# Interface mutations in a minibinder against a DUF1203 domain-containing protein

The target is a DUF1203 domain-containing protein from Pseudomonadota, possibly a single domain of it. Its site combines hydrophobic strands and loops with several charged side chains.

Target sequence: MSFVVTGLPAQDFQPLFGLPDEALAARGVQRMSVTAPLGFPCRISLEDRPVGDTVLLMNFEHQPADTPFRSRHAIFVGEQANKAARYVDELPPVLAARPFTSLRAFDAAGMMTDGALVAVGDLPDEIRRMLDAPGTAYLHAHYPGRGCFAARIARA

Starting 71-residue minibinder: GHLAQFRDILRRYLAGEITKAEFTDEVVAAVRALSAVRRAARGARREMSPENQAAMREATRIVTEHLGPDP

Folding the sequences together gives this model.
Amino acid sequence: MSFVVTGLPAQDFQPLFGLPDEALAARGVQRMSVTAPLGFPCRISLEDRPVGDTVLLMNFEHQPADTPFRSRHAIFVGEQANKAARYVDELPPVLAARPFTSLRAFDAAGMMTDGALVAVGDLPDEIRRMLDAPGTAYLHAHYPGRGCFAARIARA
Amino acid sequence: GHLAQFRDILRRYLAGEITKAEFTDEVVAAVRALSAVRRAARGARREMSPENQAAMREATRIVTEHLGPDP
Repeated sequence: MSFVVTGLPAQDFQPLFGLPDEALAARGVQRMSVTAPLGFPCRISLEDRPVGDTVLLMNFEHQPADTPFRSRHAIFVGEQANKAARYVDELPPVLAARPFTSLRAFDAAGMMTDGALVAVGDLPDEIRRMLDAPGTAYLHAHYPGRGCFAARIARA
Repeated sequence: GHLAQFRDILRRYLAGEITKAEFTDEVVAAVRALSAVRRAARGARREMSPENQAAMREATRIVTEHLGPDP
């Protein structure tokens, strides 16, 4: 079966782009300069932003469903990211460049129905296995450790 | 073997011989190679060797302890 990994809609974040640091801070958002090629994964473009770009660090409700799994966590979005990425049957760079991904399966109500820590070489197969399970509506990829939301994954 | 490989990657990183980006790339490549070993073993209806199972655990430990989680 085919899967798609999609970035967050750029339009949801574009009102923040270019604001002065004090205006961002008033909204709980922090601008950072990208200083290394790895470590600044943008949730819009699904790539680590290149050195010289800026990213916005903010708290984001990646699972808003009214269940016990309702969740929010810190994310980066790149200020130079203008279009949500779409990766069909392949891993975006933000996942392919990390050795492990925490993969979570959800039903249509937003209840978590499966979860696994997955080595990057196994990740496409595990995505397909979870999406093939009855009742799975979509998956979320998270970075292990701090647990930040990385990407949404669905049937293509 | 694979366990010694992960330990060498970590040693070079902690010694400042490779950057965080280089360290991450080497760990990713090594984890992919180990996943290929696991797939081959599964196709033969075998488990990975004890050394390679330990290598996967070591890779998990190294990532958790030294590749700080990204936001």

Binder helices 2 and 3 initially meet target P99 and F100, with helix 2 extending to target D122. The binder's C-terminal tail lies against target R43, F76 and R146. All structures and effects on binding are computed rather than measured. Each step mutates the working design, the best one so far.

## 1. R39Y

Binder R39 hydrogen-bonds to the backbone of target G121 and forms a salt bridge with D122. When R39Y is modeled, the complex is destabilized. Tyrosine rests against target D122 and D125, probably a poor substitute for a positive charge beside these acids.

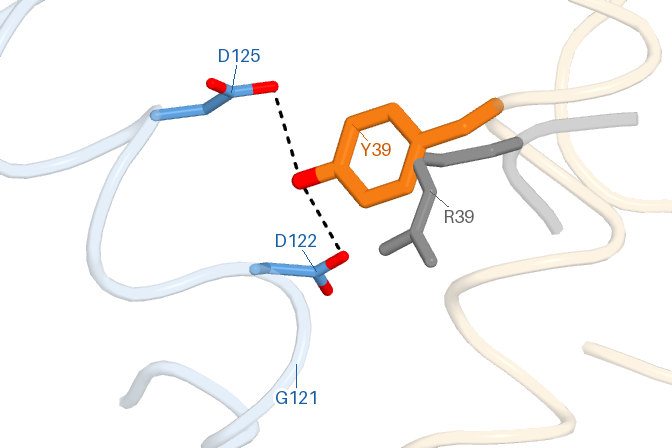
R39Y beside target G121, D122 and D125, with the old side chain gray, the new one orange and target residues blue. In every panel, a dashed line is a polar contact in that particular model; the text follows the consensus of the predictions, so the two can differ.

## 2. V28A

Binder V28, in helix 2, contacts target A97, R98 and P99. V28A reduces predicted engagement relative to the working design. The binder shifts, bringing alanine against target F100, which suggests that valine's bulk helps set the position of the helix.

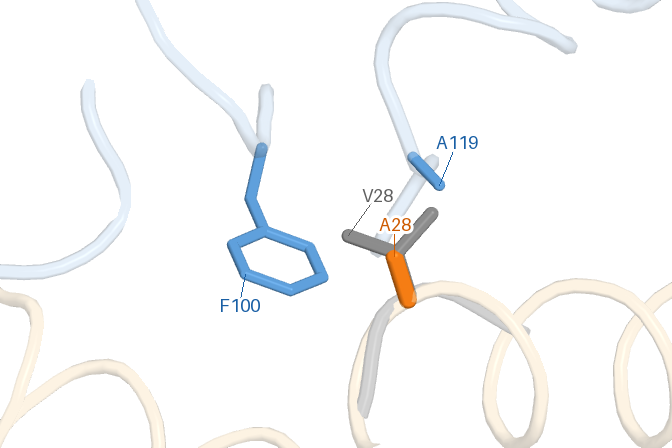
V28A near target F100 and A119, with the old binder superposed on the new pose.

## 3. R32K

Binder R32, in helix 2, lies against target V120. One would expect the R32K variant to bind about as tightly as the working design, which stays unchanged. Lysine keeps the contact, and its similar reach and charge probably let it stand in for arginine.

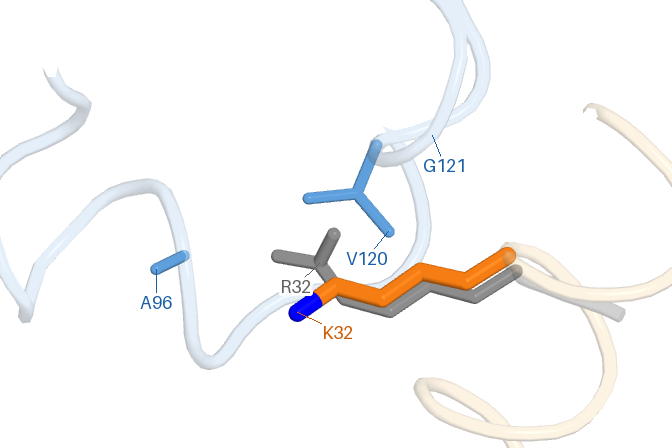
R32K beside target A96, V120 and G121.

## 4. V28A and R38A

Binder V28 touches target A97 to P99, while binder R38 forms a salt bridge with target D122. When both become alanine, the modeled complex is strongly destabilized, and no reliable pose emerges. The loss exceeds that of V28A alone, suggesting that R38 contributes, at least once V28 is shortened.

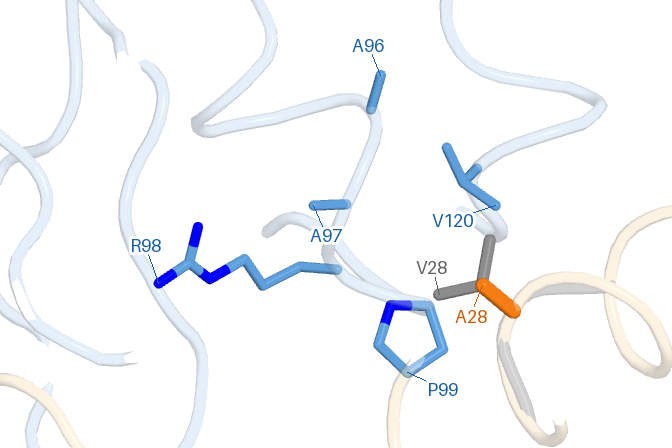
V28A near target A96 to P99 and V120, with the variant placed in the earlier pose.

## 5. A21E and P71V

Binder A21 grazes target P37. The binder's terminal P71 contacts target L57, A74 and F76 and makes a backbone hydrogen bond to R43. Together, A21E and P71V improve predicted engagement, and both are carried forward.

E21 now rests on target P37. V71 keeps the hydrogen bond and sits among target A74, I75, F76, R146 and C148, although binder R39 loses its salt bridge. Valine may fit this largely hydrophobic pocket better than the constrained proline ring, but the two mutations' contributions cannot be separated.

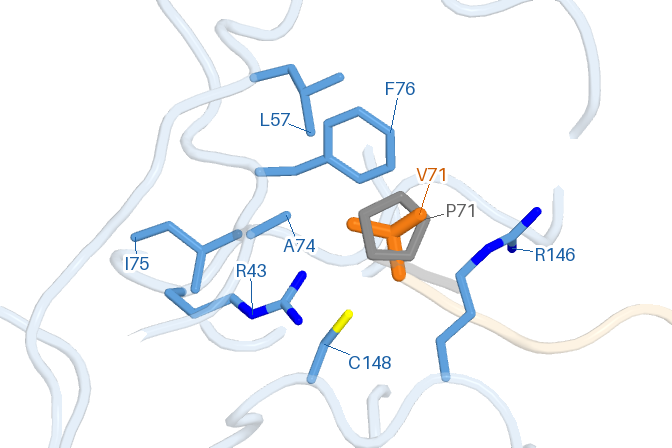
P71V among target R43, L57, A74, I75, F76, R146 and C148.

## 6. T24S and R38N

Binder T24 contacts target L38, and binder R38 pairs with target D122. The T24S/R38N variant would be expected to bind more weakly than the working design. Serine only brushes target L38 and A97, and asparagine finds no lasting partner. Either loss could be responsible, and the return of binder R39's salt bridge apparently does not compensate.

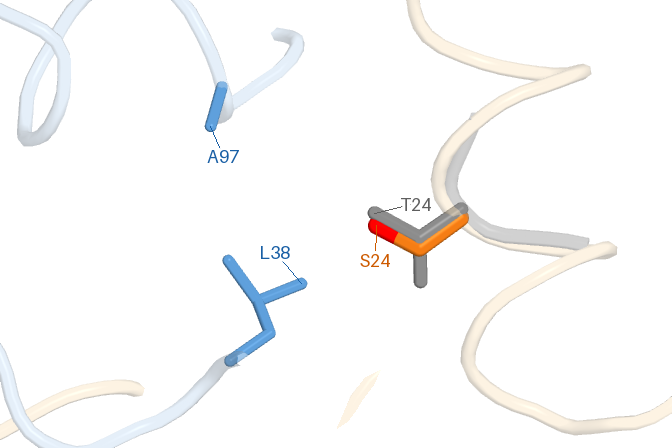
T24S beside target L38 and A97.

## 7. R38M and R39W

Binder R38 pairs with target D122, and binder R39 hydrogen-bonds to the target G121 backbone. Modeling R38M with R39W greatly destabilizes the complex. The pose is too uncertain to assign contacts, but removing two positive charges beside an acidic surface is a plausible cause.

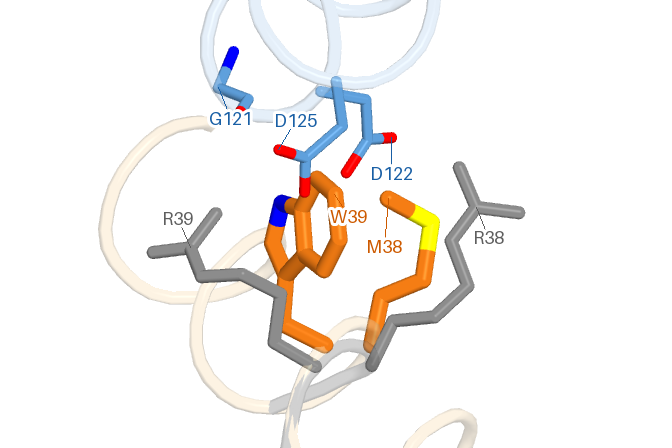
R38M and R39W near target G121, D122 and D125, with the variant placed in the earlier pose.

## 8. R32Y

Binder R32 still contacts target V120. R32Y sharply reduces predicted engagement. Tyrosine touches target V120 and G121, but binder S35 loses its hydrogen bond to target D122. Since lysine is tolerated, the ring probably lacks the charge or flexibility needed here.

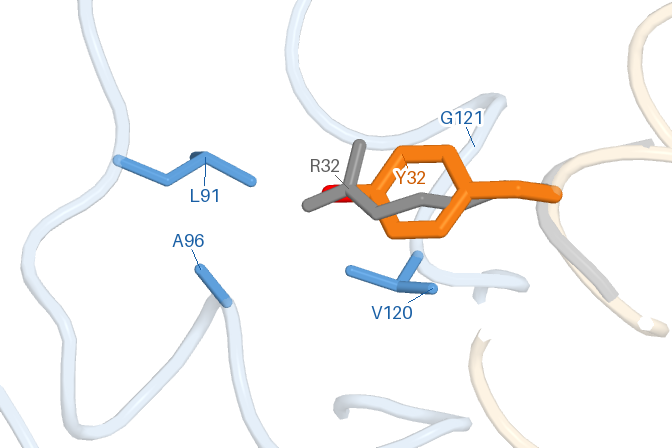
R32Y beside target L91, A96, V120 and G121.

## 9. V28L

Binder V28 now rests on target R98 and P99. One would expect the V28L variant to bind more weakly. Leucine additionally reaches target A97, but binder E21 and T24 lose contact with target P37 and L38. With alanine also unfavorable, this position seems to suit valine's intermediate size.

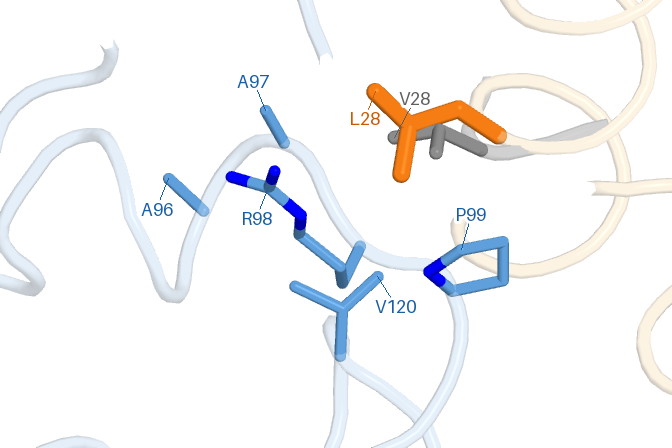
V28L beside target A96 to P99 and V120.

## 10. L67W

Binder L67, in helix 3, touches target P99. When L67W is modeled, the complex is destabilized. Tryptophan retains that contact and adds target R98, while binder R39 regains its salt bridge, so the contacts do not explain the decline.

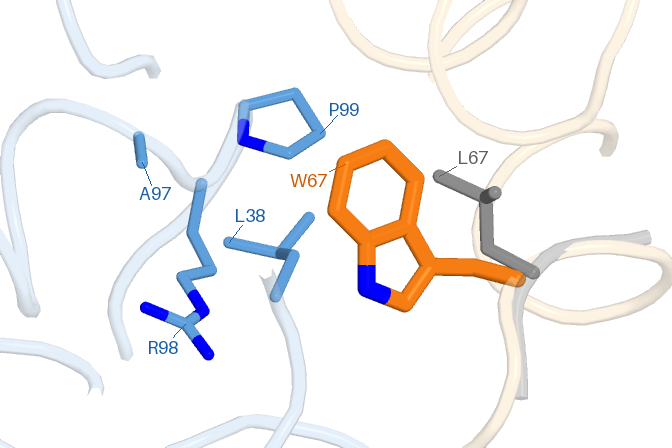
L67W near target L38, A97, R98 and P99.

## 11. V28L and R38Y

Binder V28 contacts target R98 and P99, and binder R38 pairs with target D122. With V28L and R38Y, predicted engagement falls far below that of the working design, and the binder cannot be placed reliably. V28L alone costs less, again suggesting that replacing R38 adds to the damage.

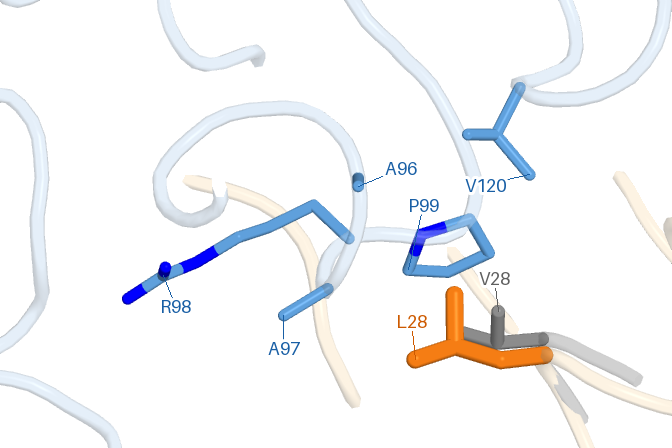
V28L near target A96 to P99 and V120, with the variant placed in the earlier pose.

## 12. R32A

This mutation truncates the binder arginine lying against target V120. The variant would be expected to bind much more weakly. Alanine scarcely reaches target V120 and G121, and binder S35 again loses its hydrogen bond. A methyl group probably supplies neither the reach nor the electrostatic attraction of arginine or lysine.

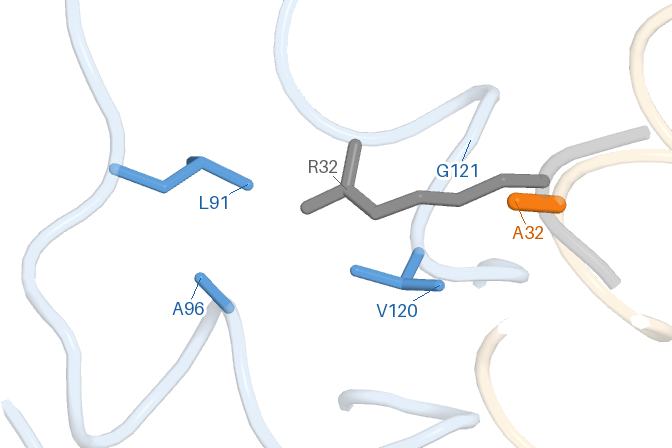
R32A near target L91, A96, V120 and G121.

## 13. P69R

Binder P69, in the tail, touches target G145 and R146 and makes a backbone hydrogen bond to the latter. When P69R is modeled, the complex is stabilized, and the variant becomes the working design.

R69 keeps only the hydrogen bond. Binder R39 recovers its salt bridge with target D122, while some packing is lost, including that of binder V31 on target F100. Removing proline may let the tail relax, but the contacts offer no clear explanation.

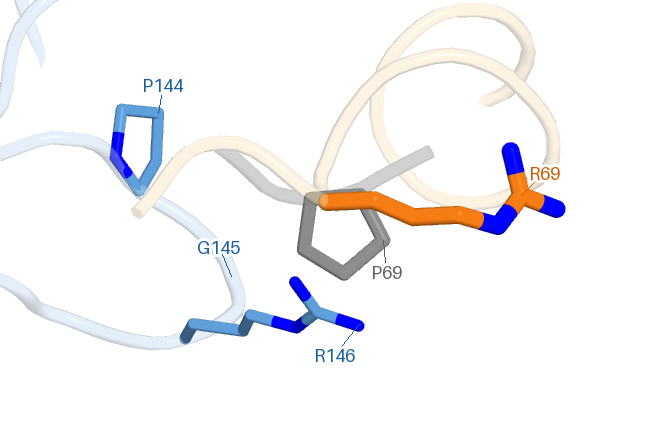
P69R beside target P144, G145 and R146.

## 14. R32V

Binder R32 contacts target V120 in the new working design too. R32V reduces predicted engagement. Valine only skims target V120 and G121, consistent with a preference for a long, positively charged side chain over a short hydrophobic one.

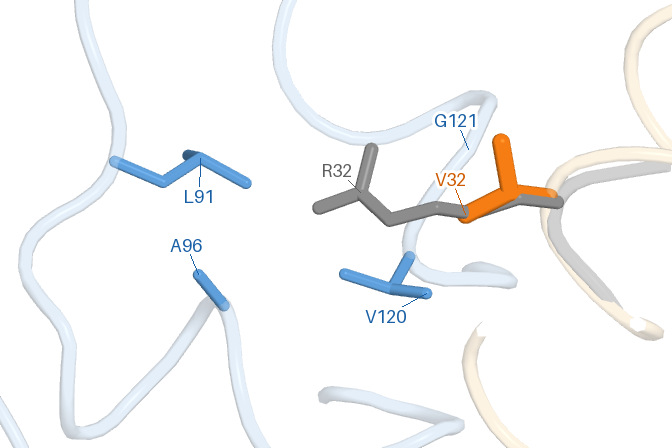
R32V near target L91, A96, V120 and G121.

## 15. R39V and D70N

Binder R39 engages target G121 and D122, while binder D70 forms a salt bridge with target R98 and touches Y143. One would expect the R39V/D70N variant to bind far more weakly. Valine hardly reaches target D122, while asparagine hydrogen-bonds to target R98 and stays against Y143. Losing both salt bridges probably accounts for the result, though the share of each is unknown.

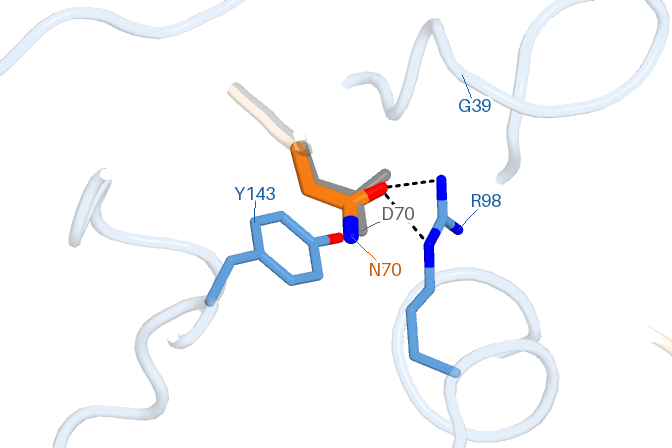
D70N beside target G39, R98 and Y143.

## 16. V31Y

Binder V31, in helix 2, now touches only target A119. V31Y improves predicted engagement and is carried forward. Tyrosine lies against target F100 and L117 and hydrogen-bonds to the L117 backbone.

The pose shifts: binder V27 and V28 move onto target F100 and binder T24 onto target P99, while contacts with target P37 and L38 are lost. The gain plausibly comes from a ring that covers hydrophobic surface while its hydroxyl satisfies a backbone group of the strand.

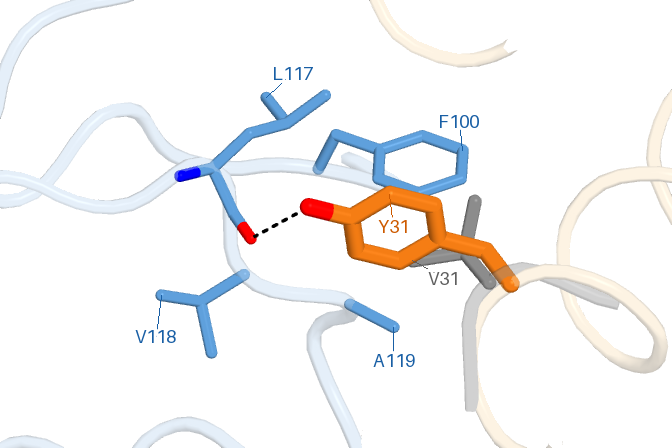
V31Y near target F100, L117, V118 and A119, with the old binder superposed on the new pose.

## 17. V63L

Binder V63, in helix 3, sits against target F100, L117 and P144. When V63L is modeled, the complex is strongly destabilized. Leucine touches the same residues, while binder V71 loses target R146 and binder R42 loses target R129. The larger side chain may crowd a snug site, though the contacts do not account for so large an effect.

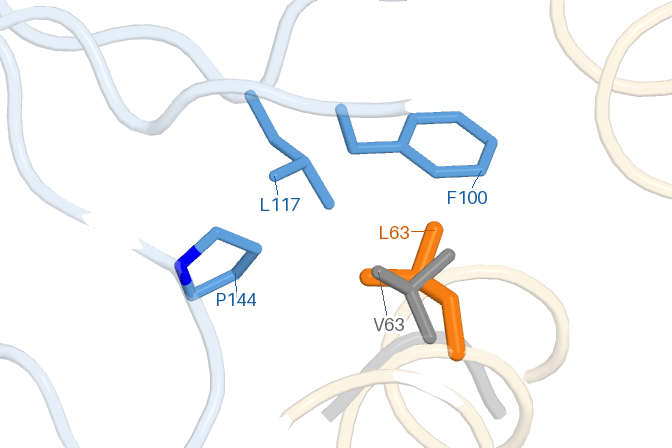
V63L among target F100, L117 and P144.

## 18. M48L

Binder M48 lies in a loop with no persistent target contact. M48L leaves predicted engagement comparable to that of the working design and is not retained. Leucine also stays clear of the target, which probably explains the neutral result.

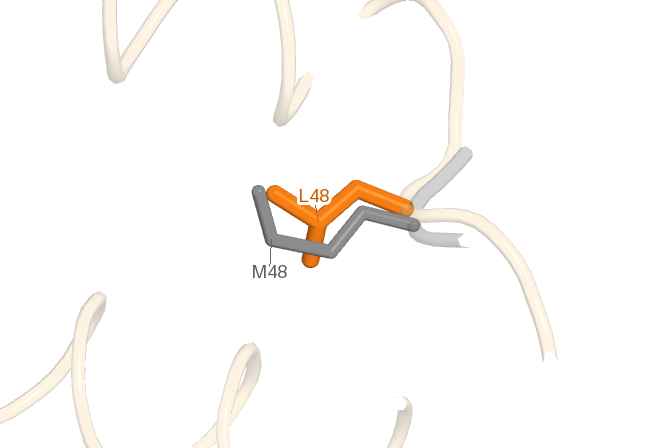
M48L, with no target residue near enough to be drawn.

## The final design and what the target favors

The best design carries A21E, V31Y, P69R and P71V. It is predicted to bind far better than the starting design, with a confidently modeled interface.

Final sequence: GHLAQFRDILRRYLAGEITKEEFTDEVVAAYRALSAVRRAARGARREMSPENQAAMREATRIVTEHLGRDV

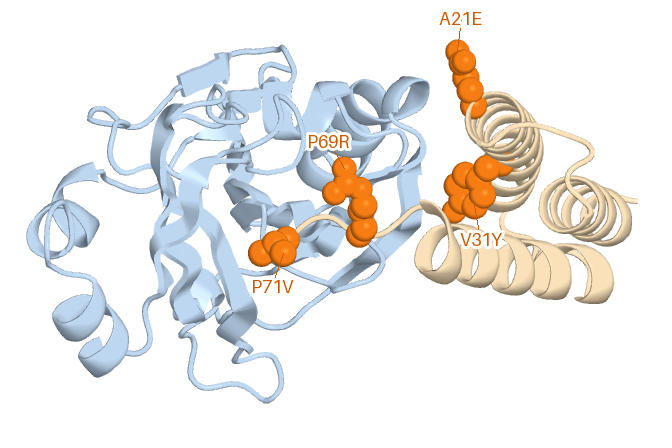
The final complex, with the target pale blue, the binder pale orange and side chains that differ from the start as orange spheres.

The predictions favor a closely fitted hydrophobic center around target F100 and L117, formed by binder V27, V28, Y31, V63 and L67. Position 31 benefits from tyrosine, which both packs and hydrogen-bonds. Extra bulk is otherwise unhelpful where tried: valine is preferred to leucine at 28 and 63, and leucine to tryptophan at 67. Shrinking position 28 to alanine is also disfavored.

Near target D122, the predictions favor long, positively charged side chains. Binder R32 and R39 both pair with it in the final model, and lysine is tolerated at 32 in the starting design. Short or aromatic replacements there are best avoided. Binder R38 also appears worth keeping, although it is never mutated alone and is not among the final contacts.

In the tail, the favored arrangement has backbone hydrogen bonds from binder positions 69 and 71 to target R146 and R43, with arginine preferred to proline at 69. It also places an acid at 70 against target R98 and a valine at 71 in the pocket around target F76, both supported only by paired mutations.